The starting design is a 65-residue minibinder that lays its first strand along a loop of the target, a carboxypeptidase regulatory-like domain-containing protein from Cytophagia.

Target sequence, possibly a single domain: MKKLFLLVIVILLSHNVQAQKQGIRGKITWSSGNQMPGPDKKSSTTKGIKRKIFIYEVATLEQVVQEEGFYKNINTKLVKEAKSCRNGRFRIKLPVGTYSVFVQESKGLWANLFDGKGQINAVQINNSTWTELNMNVNYMAAY

Starting binder: EHYEKKGIAKVKDKEYMIAYKDGYWYIFEIIRKGNRIKKLEKVKEKESDDSFKNLNPLELFKKIQ

The predicted pose of the binder on its target:
């Protein structure tokens, strides 16, 4: 009786560990050159790149020190570090929650998107879903 | 020739680029086709002064409007 009960508990715990898979997926791209459409067309490039990715609990512009999309101090908790593939794609498992996502560059952590609440490059992760996040590193692009 | 890009605000499913060039602040609406920018439409332009110093991108976005 006790051995069977213990076995059932272990099986149940093992199944629970594999039940939740959620996070972000998408592509990091690099853009440079003239990004405006025109008669000369094709001076622009946009391509997938391999980069380090830093994921914090959601941060607002009031909680950080930044210069032109580069951040040096993020005052929320660092949750995870990851890397994109050579083609720029990534898939990163995260707990349910709201996060700010940054790309490591030589001048600091990069993110140029914010919402009306000042949340920096924010994503919401829901239970058992994959949230699409595409990030374009474009500080060398002309507009 | 180039705008200094200060950030992109996403508000009510629209994207706005905050930019600076030659003493002026700009807000452009970004109009995309897929992941490519199809058009930047200027929606605001404001002459810079000392009150624009040390503003974060959201504060800039609000002040230029």
């Amino acid at each position: 009786m006790k051995k069977l009960f213990l076995l059932v508990i272990v099986i149940l715990l093992s199944h629970n560990v594999q039940a939740q898979k959620q996070g972000i997926r998408g592509k990091i791209t690099w853009s440079s050159g003239n990004q405006m459409p025109g008669p000369d067309k094709k001076s622009s490039t946009t391509k997938g790149i391999k980069r380090k990715i830093f994921i914090y609990e959601v941060a607002t512009l009031e909680q950080v020190v930044q210069e032109e999309g580069f951040y040096k101090n993020i005052n929320t908790k660092l949750v995870k570090e990851a890397k994109s593939c050579r083609n720029g794609r990534f898939r990163i498992k995260l707990p349910v929650g709201t996060y700010s996502v940054f790309v490591q560059e030589s001048k600091g952590l990069w993110a140029n998107l914010f919402d009306g609440k000042g949340q920096i490059n924010a994503v919401q992760i829901n239970n058992s879903t994959w949230t699409e996040l595409n990030m374009n590193v474009n500080y060398m692009a002309a507009y | 020739e180039h705008y200094e890009k200060k950030g992109i605000a996403k508000v009510k499913d629209k994207e706005y680029m905050i930019a600076y060039k030659d003493g002026y602040w700009y807000i452009f609406e970004i109009i995309r086709k897929g992941n490519r920018i199809k058009k930047l439409e200027k929606v605001k332009e404001k002459e810079s002064d000392d009150s624009f110093k040390n503003l974060n991108p959201l504060e800039l976005f609000k002040k230029i409007q």

Binder I8 forms backbone hydrogen bonds with target N112 and F114, and binder K10 does likewise with F114. Binder A9, I18, P57 and L58 surround the F114 side chain, while binder K5, M17, I37 and L40 gather around target Y143. All structures and effects on binding here come from computation, not experiment. Substituted positions always belong to the binder.

Step 1 changes A to R at position 9 and K to R at position 38. The variant's predicted binding underperforms the running best, the starting design. The binder shifts pose, and R9 finds no lasting replacement for the contact of A9 with target F114. Position 38 trades a marginal contact with target P37 for one with E62.

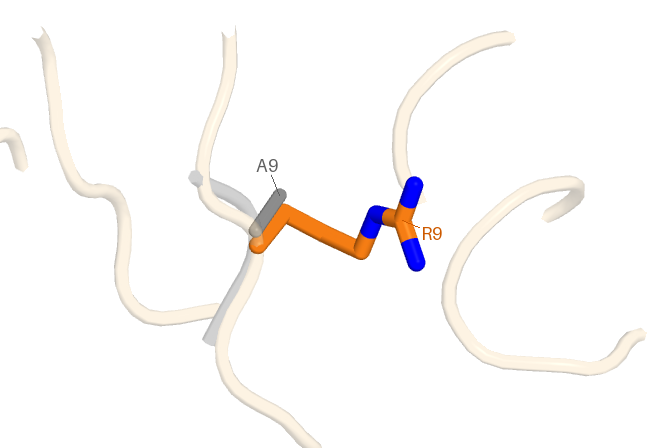
A to R at position 9, with the old binder overlaid on the new pose and no target residue near enough to draw; close-ups show old side chains in gray, new in orange and target residues in blue. Throughout, dashed lines are the polar contacts of just the one model drawn; the text follows the consensus of the predictions, so the two can differ.

Step 2 changes P to M at position 57 and L to K at position 58. The predicted effect on binding is unfavorable. Both original helix residues lie against target F114, with P57 also reaching target L61 and Q66. In the altered pose neither replacement holds a contact, suggesting that this nonpolar patch helps seat the binder.

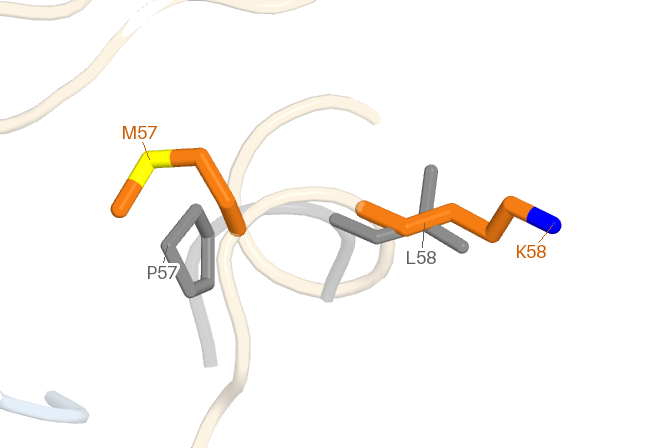
P to M at position 57 and L to K at position 58, with no target residue in range.

Step 3 changes A to R at position 9 and L to Q at position 40. The variant is predicted to associate far less readily than the running best, and cannot be placed reliably. Polar side chains may be poor substitutes for A9 against target F114 and L40 against target M36 and Y143.

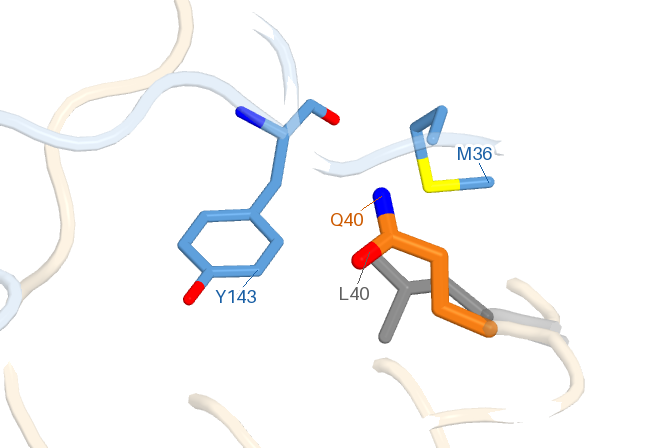
L to Q at position 40, overlaid on the earlier pose with target M36 and Y143.

Step 4 changes I to V at position 8 and E to K at position 15. The modelled interface is plausibly less stable. The binder moves, and V8 only grazes target Q66 and G69, giving up the backbone pairing with N112 and F114. K15 loses the faint contact of E15 with target L113.

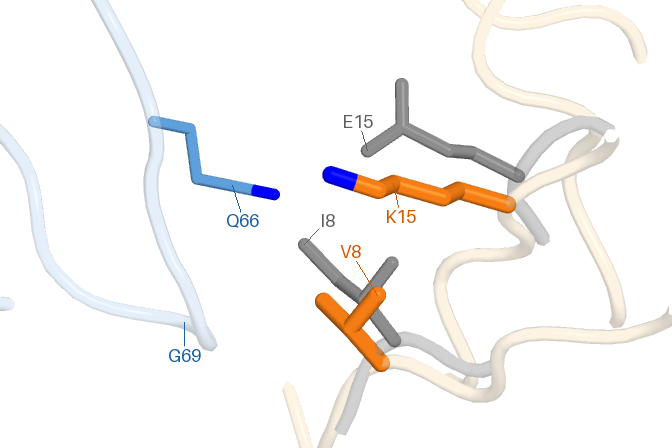
I to V at position 8 and E to K at position 15, with target Q66 and G69.

Step 5 changes E to P at position 4 and I to L at position 18. The change greatly hurts predicted binding. It removes a likely repulsion between E4 and target E68, and binder K5 and K6 gain packing, but L18 loses the contact of I18 with target F114. Proline, lacking a backbone NH, may also disturb the first strand.

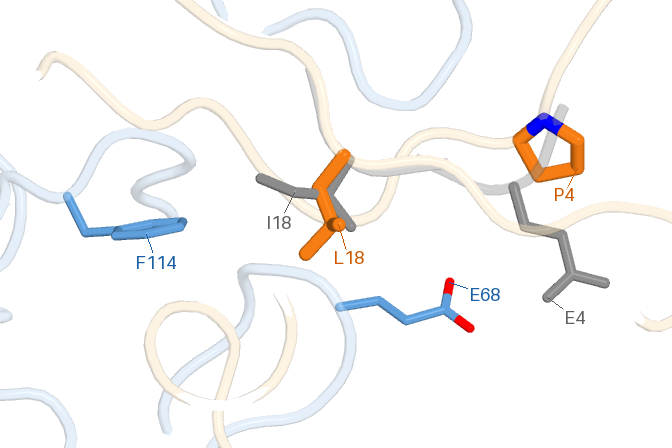
E to P at position 4 and I to L at position 18, with target E68 and F114.

Step 6 changes I to Q at position 8 and A to V at position 9. The variant's predicted binding outperforms the running best, and both substitutions are carried forward. Q8 preserves the backbone pairing and the packing against target N112 and L113, while V9 only brushes target L113 and F114. Binder N35 gains a hydrogen bond to target N134, binder K5 settles against target N138, and binder E4 no longer crowds target E68. These shifts may outweigh the loss of binder I18 and L40 contacts with target F114 and M36, respectively.

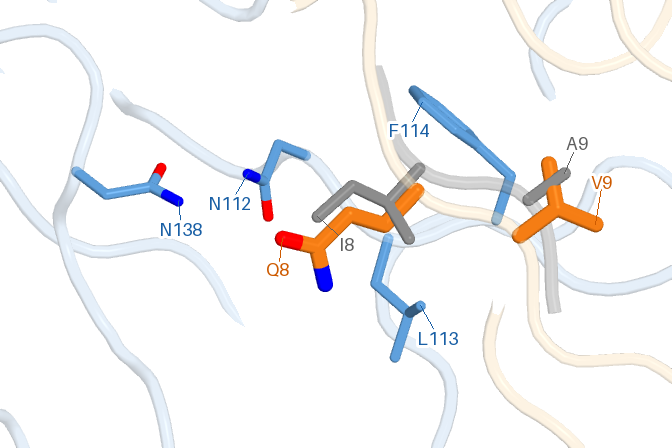
I to Q at position 8 and A to V at position 9, with target N112, L113, F114 and N138.

Step 7 changes Y to L at position 3 and Q to L at position 8. The computed effect on binding is strongly unfavorable. L8 keeps the contacts of Q8, and L3 gains packing and backbone hydrogen bonding with target Y143, which Y3 only skimmed. Binder L40 loses Y143, but the contacts hardly explain so large a decline.

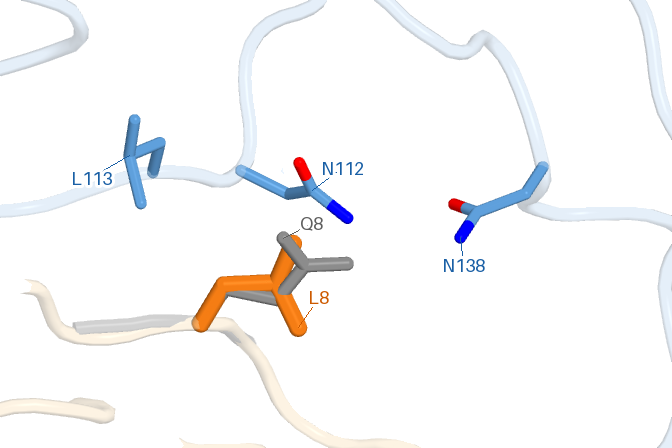
Q to L at position 8, with target N112, L113 and N138.

Step 8 changes V to I at position 11 and K to L at position 39. The variant is expected to associate far less readily, and has no dependable pose. V11 and K39 lie at the fringe, near target G116 and P37 respectively, so their contacts leave the result unexplained.

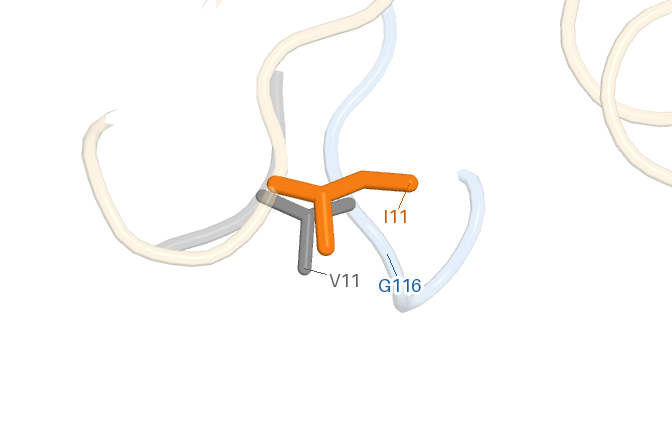
V to I at position 11, with target G116.

Step 9 changes R to Q at position 36 and K to L at position 39. The predicted interface is plausibly far less stable, and its geometry is unresolved. R36 previously rested against target S43. Sharing L39 with step 8 casts suspicion on that residue without isolating it.

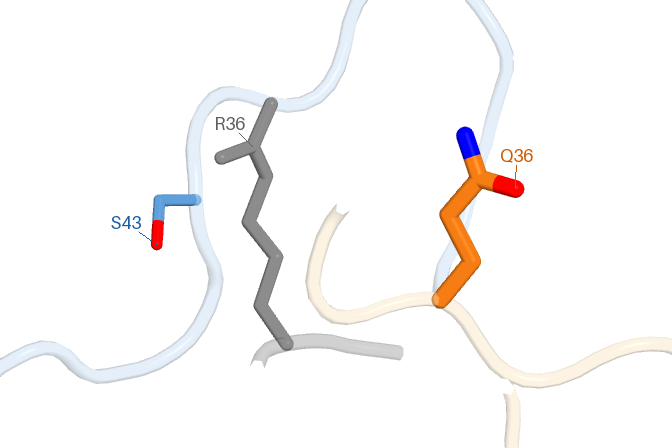
R to Q at position 36, overlaid on the earlier pose with target S43.

Step 10 changes K to L at position 5 and Q to L at position 8. The change badly hurts modelled binding, leaving the placement uncertain. K5 hydrogen-bonded to the backbone of target N138 and A141, and Q8 paired with the target loop. Both positions lose polar side chains, which may suit this asparagine-rich surface better than leucine.

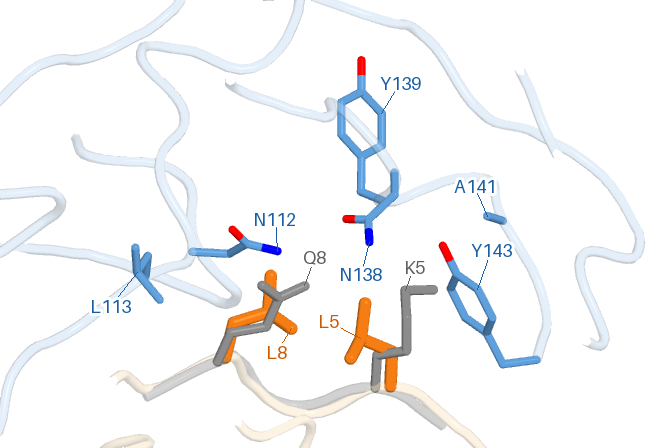
Leucine substitutions at positions 5 and 8, overlaid on the earlier pose with target N112, L113, N138, A141 and Y143.

Step 11 changes E to Y at position 15 and P to E at position 57. The variant's predicted binding falls far short of the running best. The pose changes, and the light contact of E15 with target L113 and the packing of P57 against target F114 both disappear. As in step 2, the compact proline ring may fit that aromatic neighbor better than a flexible chain.

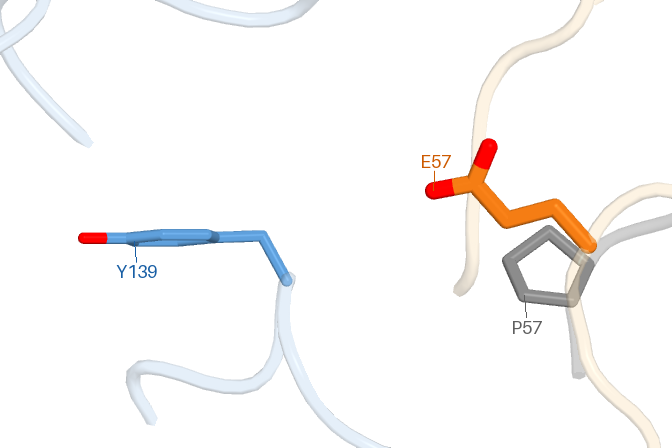
P to E at position 57, with target Y139.

Step 12 changes Y to E at position 3 and Q to L at position 8. The predicted effect is strongly unfavorable, and no trustworthy pose emerges. A charge replaces an aromatic ring near target Y143, and L8 again replaces the amide beside target N112 and L113.

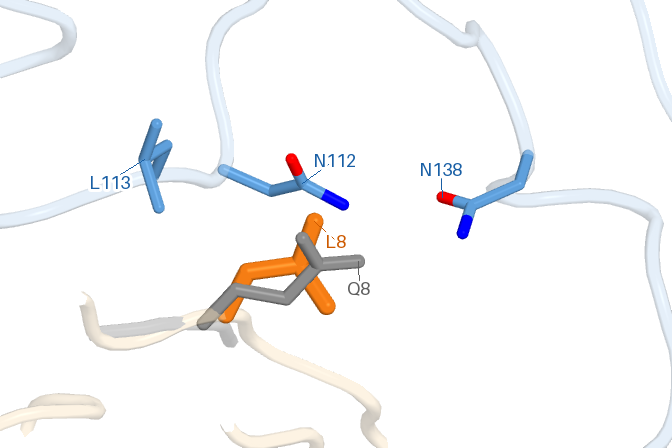
Q to L at position 8, beside target N112, L113 and N138.

Step 13 changes Q to V at position 8 and V to W at position 9. The variant is computed to associate far less readily. In a different pose, V8 abandons the backbone pairing for target G69, and W9 has no persistent partner. Tryptophan, like arginine, may be too large beside target L113 and F114.

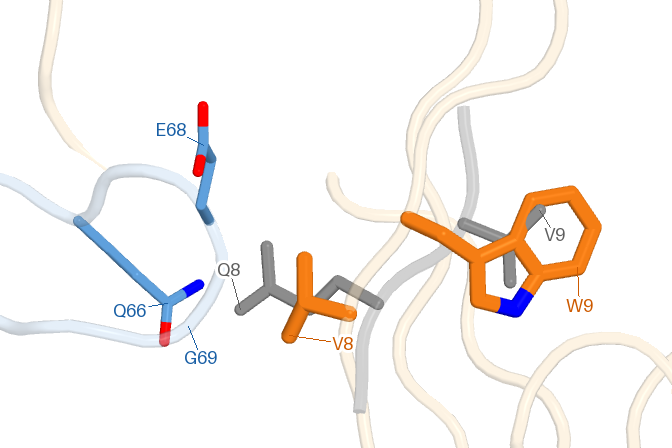
Q to V at position 8 and V to W at position 9, with target Q66, E68 and G69.

Step 14 changes Q to L at position 8 and N to Q at position 35. The modelled interface is plausibly much less stable, with no reliable arrangement. Lengthening N35 could disrupt its hydrogen bond to target N134, although L8 accompanies a large decline with every partner tried.

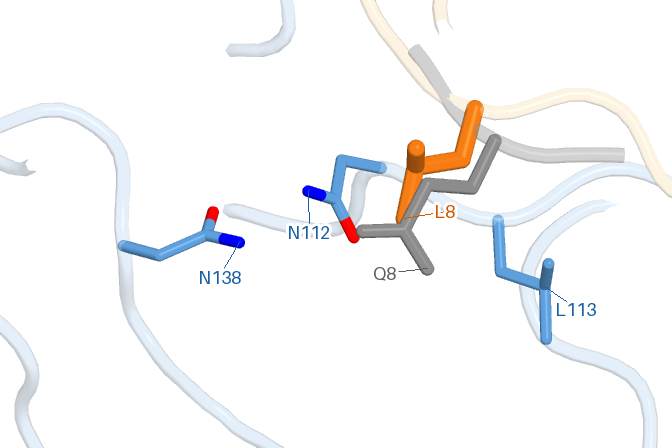
Q to L at position 8, near target N112, L113 and N138.

Step 15 changes K to T at position 10 and N to Y at position 35. The change severely hurts predicted binding and leaves the pose in doubt. Threonine could in principle keep the backbone bonding of K10 to target F114, whereas tyrosine may be too bulky to replace N35 against target N134.

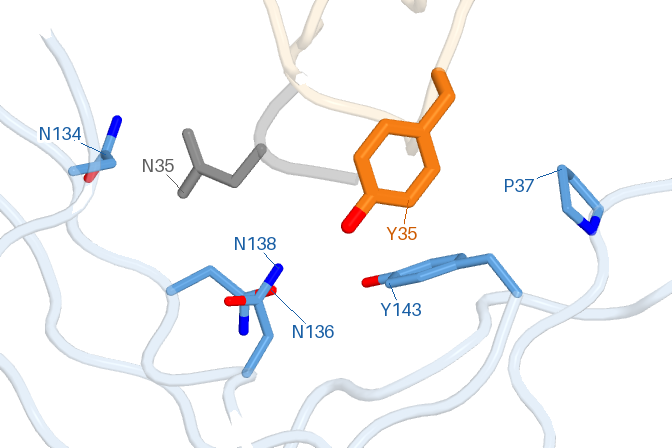
N to Y at position 35, overlaid on the earlier pose with target P37, N134, N136, N138 and Y143.

Step 16 changes K to N at position 5 and R to Q at position 36. The variant's predicted binding far outperforms the running best, and both substitutions are carried forward. N5 gives up the hydrogen bonds of K5 and only skims target N112, N138 and Y143. Q36 lets go of target S43, while binder E15 now packs against target L113. These contacts do not readily explain the gain, though shorter, neutral side chains may let the binder settle better. Q36 also appeared in step 9, so it is tolerated in at least this combination.

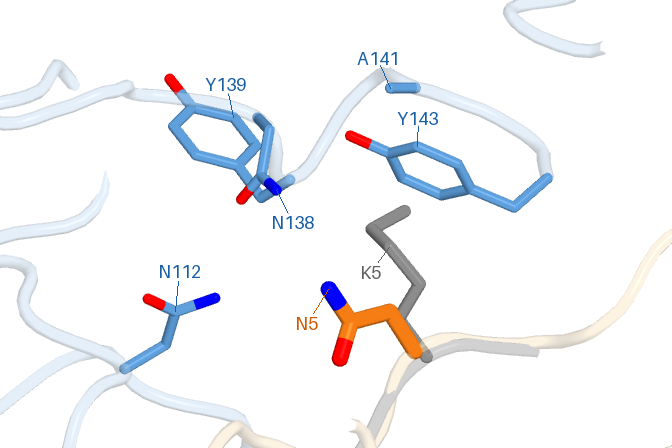
K to N at position 5, with target N112, N138, Y139, A141 and Y143.

Step 17 changes K to L at position 10 and M to Q at position 17. The computed effect on binding is strongly unfavorable, and the binder cannot be positioned with confidence. K10 paired with the backbone of target F114, and M17 lay against target Y143, whose ring probably prefers methionine to an amide.

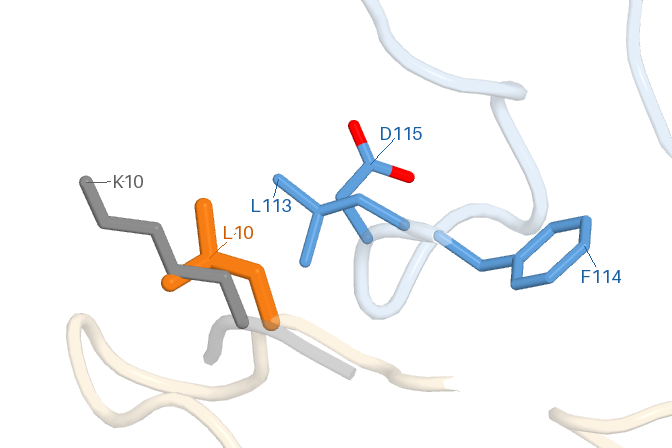
K to L at position 10, with target L113, F114 and D115.

Step 18 changes Q to M at position 36 and N to F at position 56. The variant is predicted to associate far less readily. Previously unengaged, position 36 meets target Q63 and V64, while position 56 leaves target L61 for A141 and A142. These nonpolar contacts belong to a different pose that apparently cannot match the earlier one.

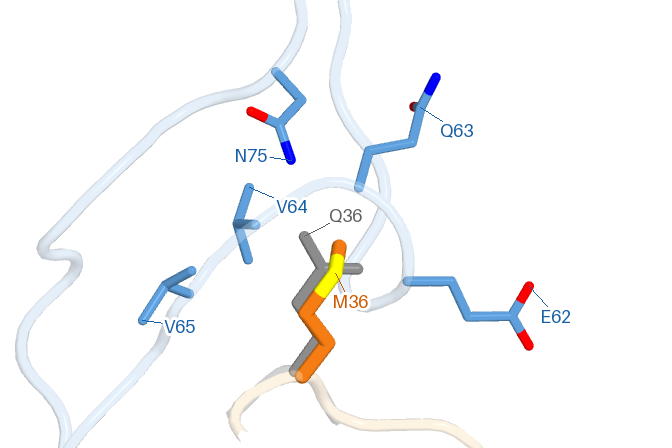
Q to M at position 36, with target E62, Q63, V64, V65 and N75.

The overall best comes from step 16 and carries N5, Q8, V9 and Q36. Its interface is confidently modelled, and its predicted binding is far better than that of the start.

Final binder: EHYENKGQVKVKDKEYMIAYKDGYWYIFEIIRKGNQIKKLEKVKEKESDDSFKNLNPLELFKKIQ

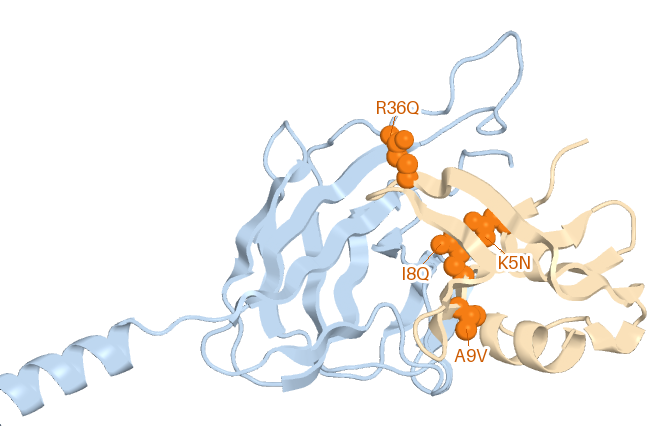
The final complex, with the target in pale blue, the binder in pale orange and side chains differing from the start as orange spheres.

The predictions favor a binder strand whose positions 8 and 10 pair with the backbone of target N112 and F114. Glutamine suits position 8, where in the final design it packs against target L113 and hydrogen-bonds to target N138. They favor a small nonpolar residue at position 9 and neutral amides at 5 and 36. Target Y143 is best served by the aromatic and nonpolar binder residues Y3, M17, I37 and L40, and target F114 by binder P57, with L58 nearby against target G116. At the edges, binder N35, N56 and E15 meet target N134, L61 and L113, respectively.

The predictions disfavor leucine or valine at position 8, large residues at 9, leucine at 39, replacement of K10, N35 or P57, and polar substitutions in the packing around target F114 and Y143. Because every step pairs two substitutions, each preference is an inference from combinations.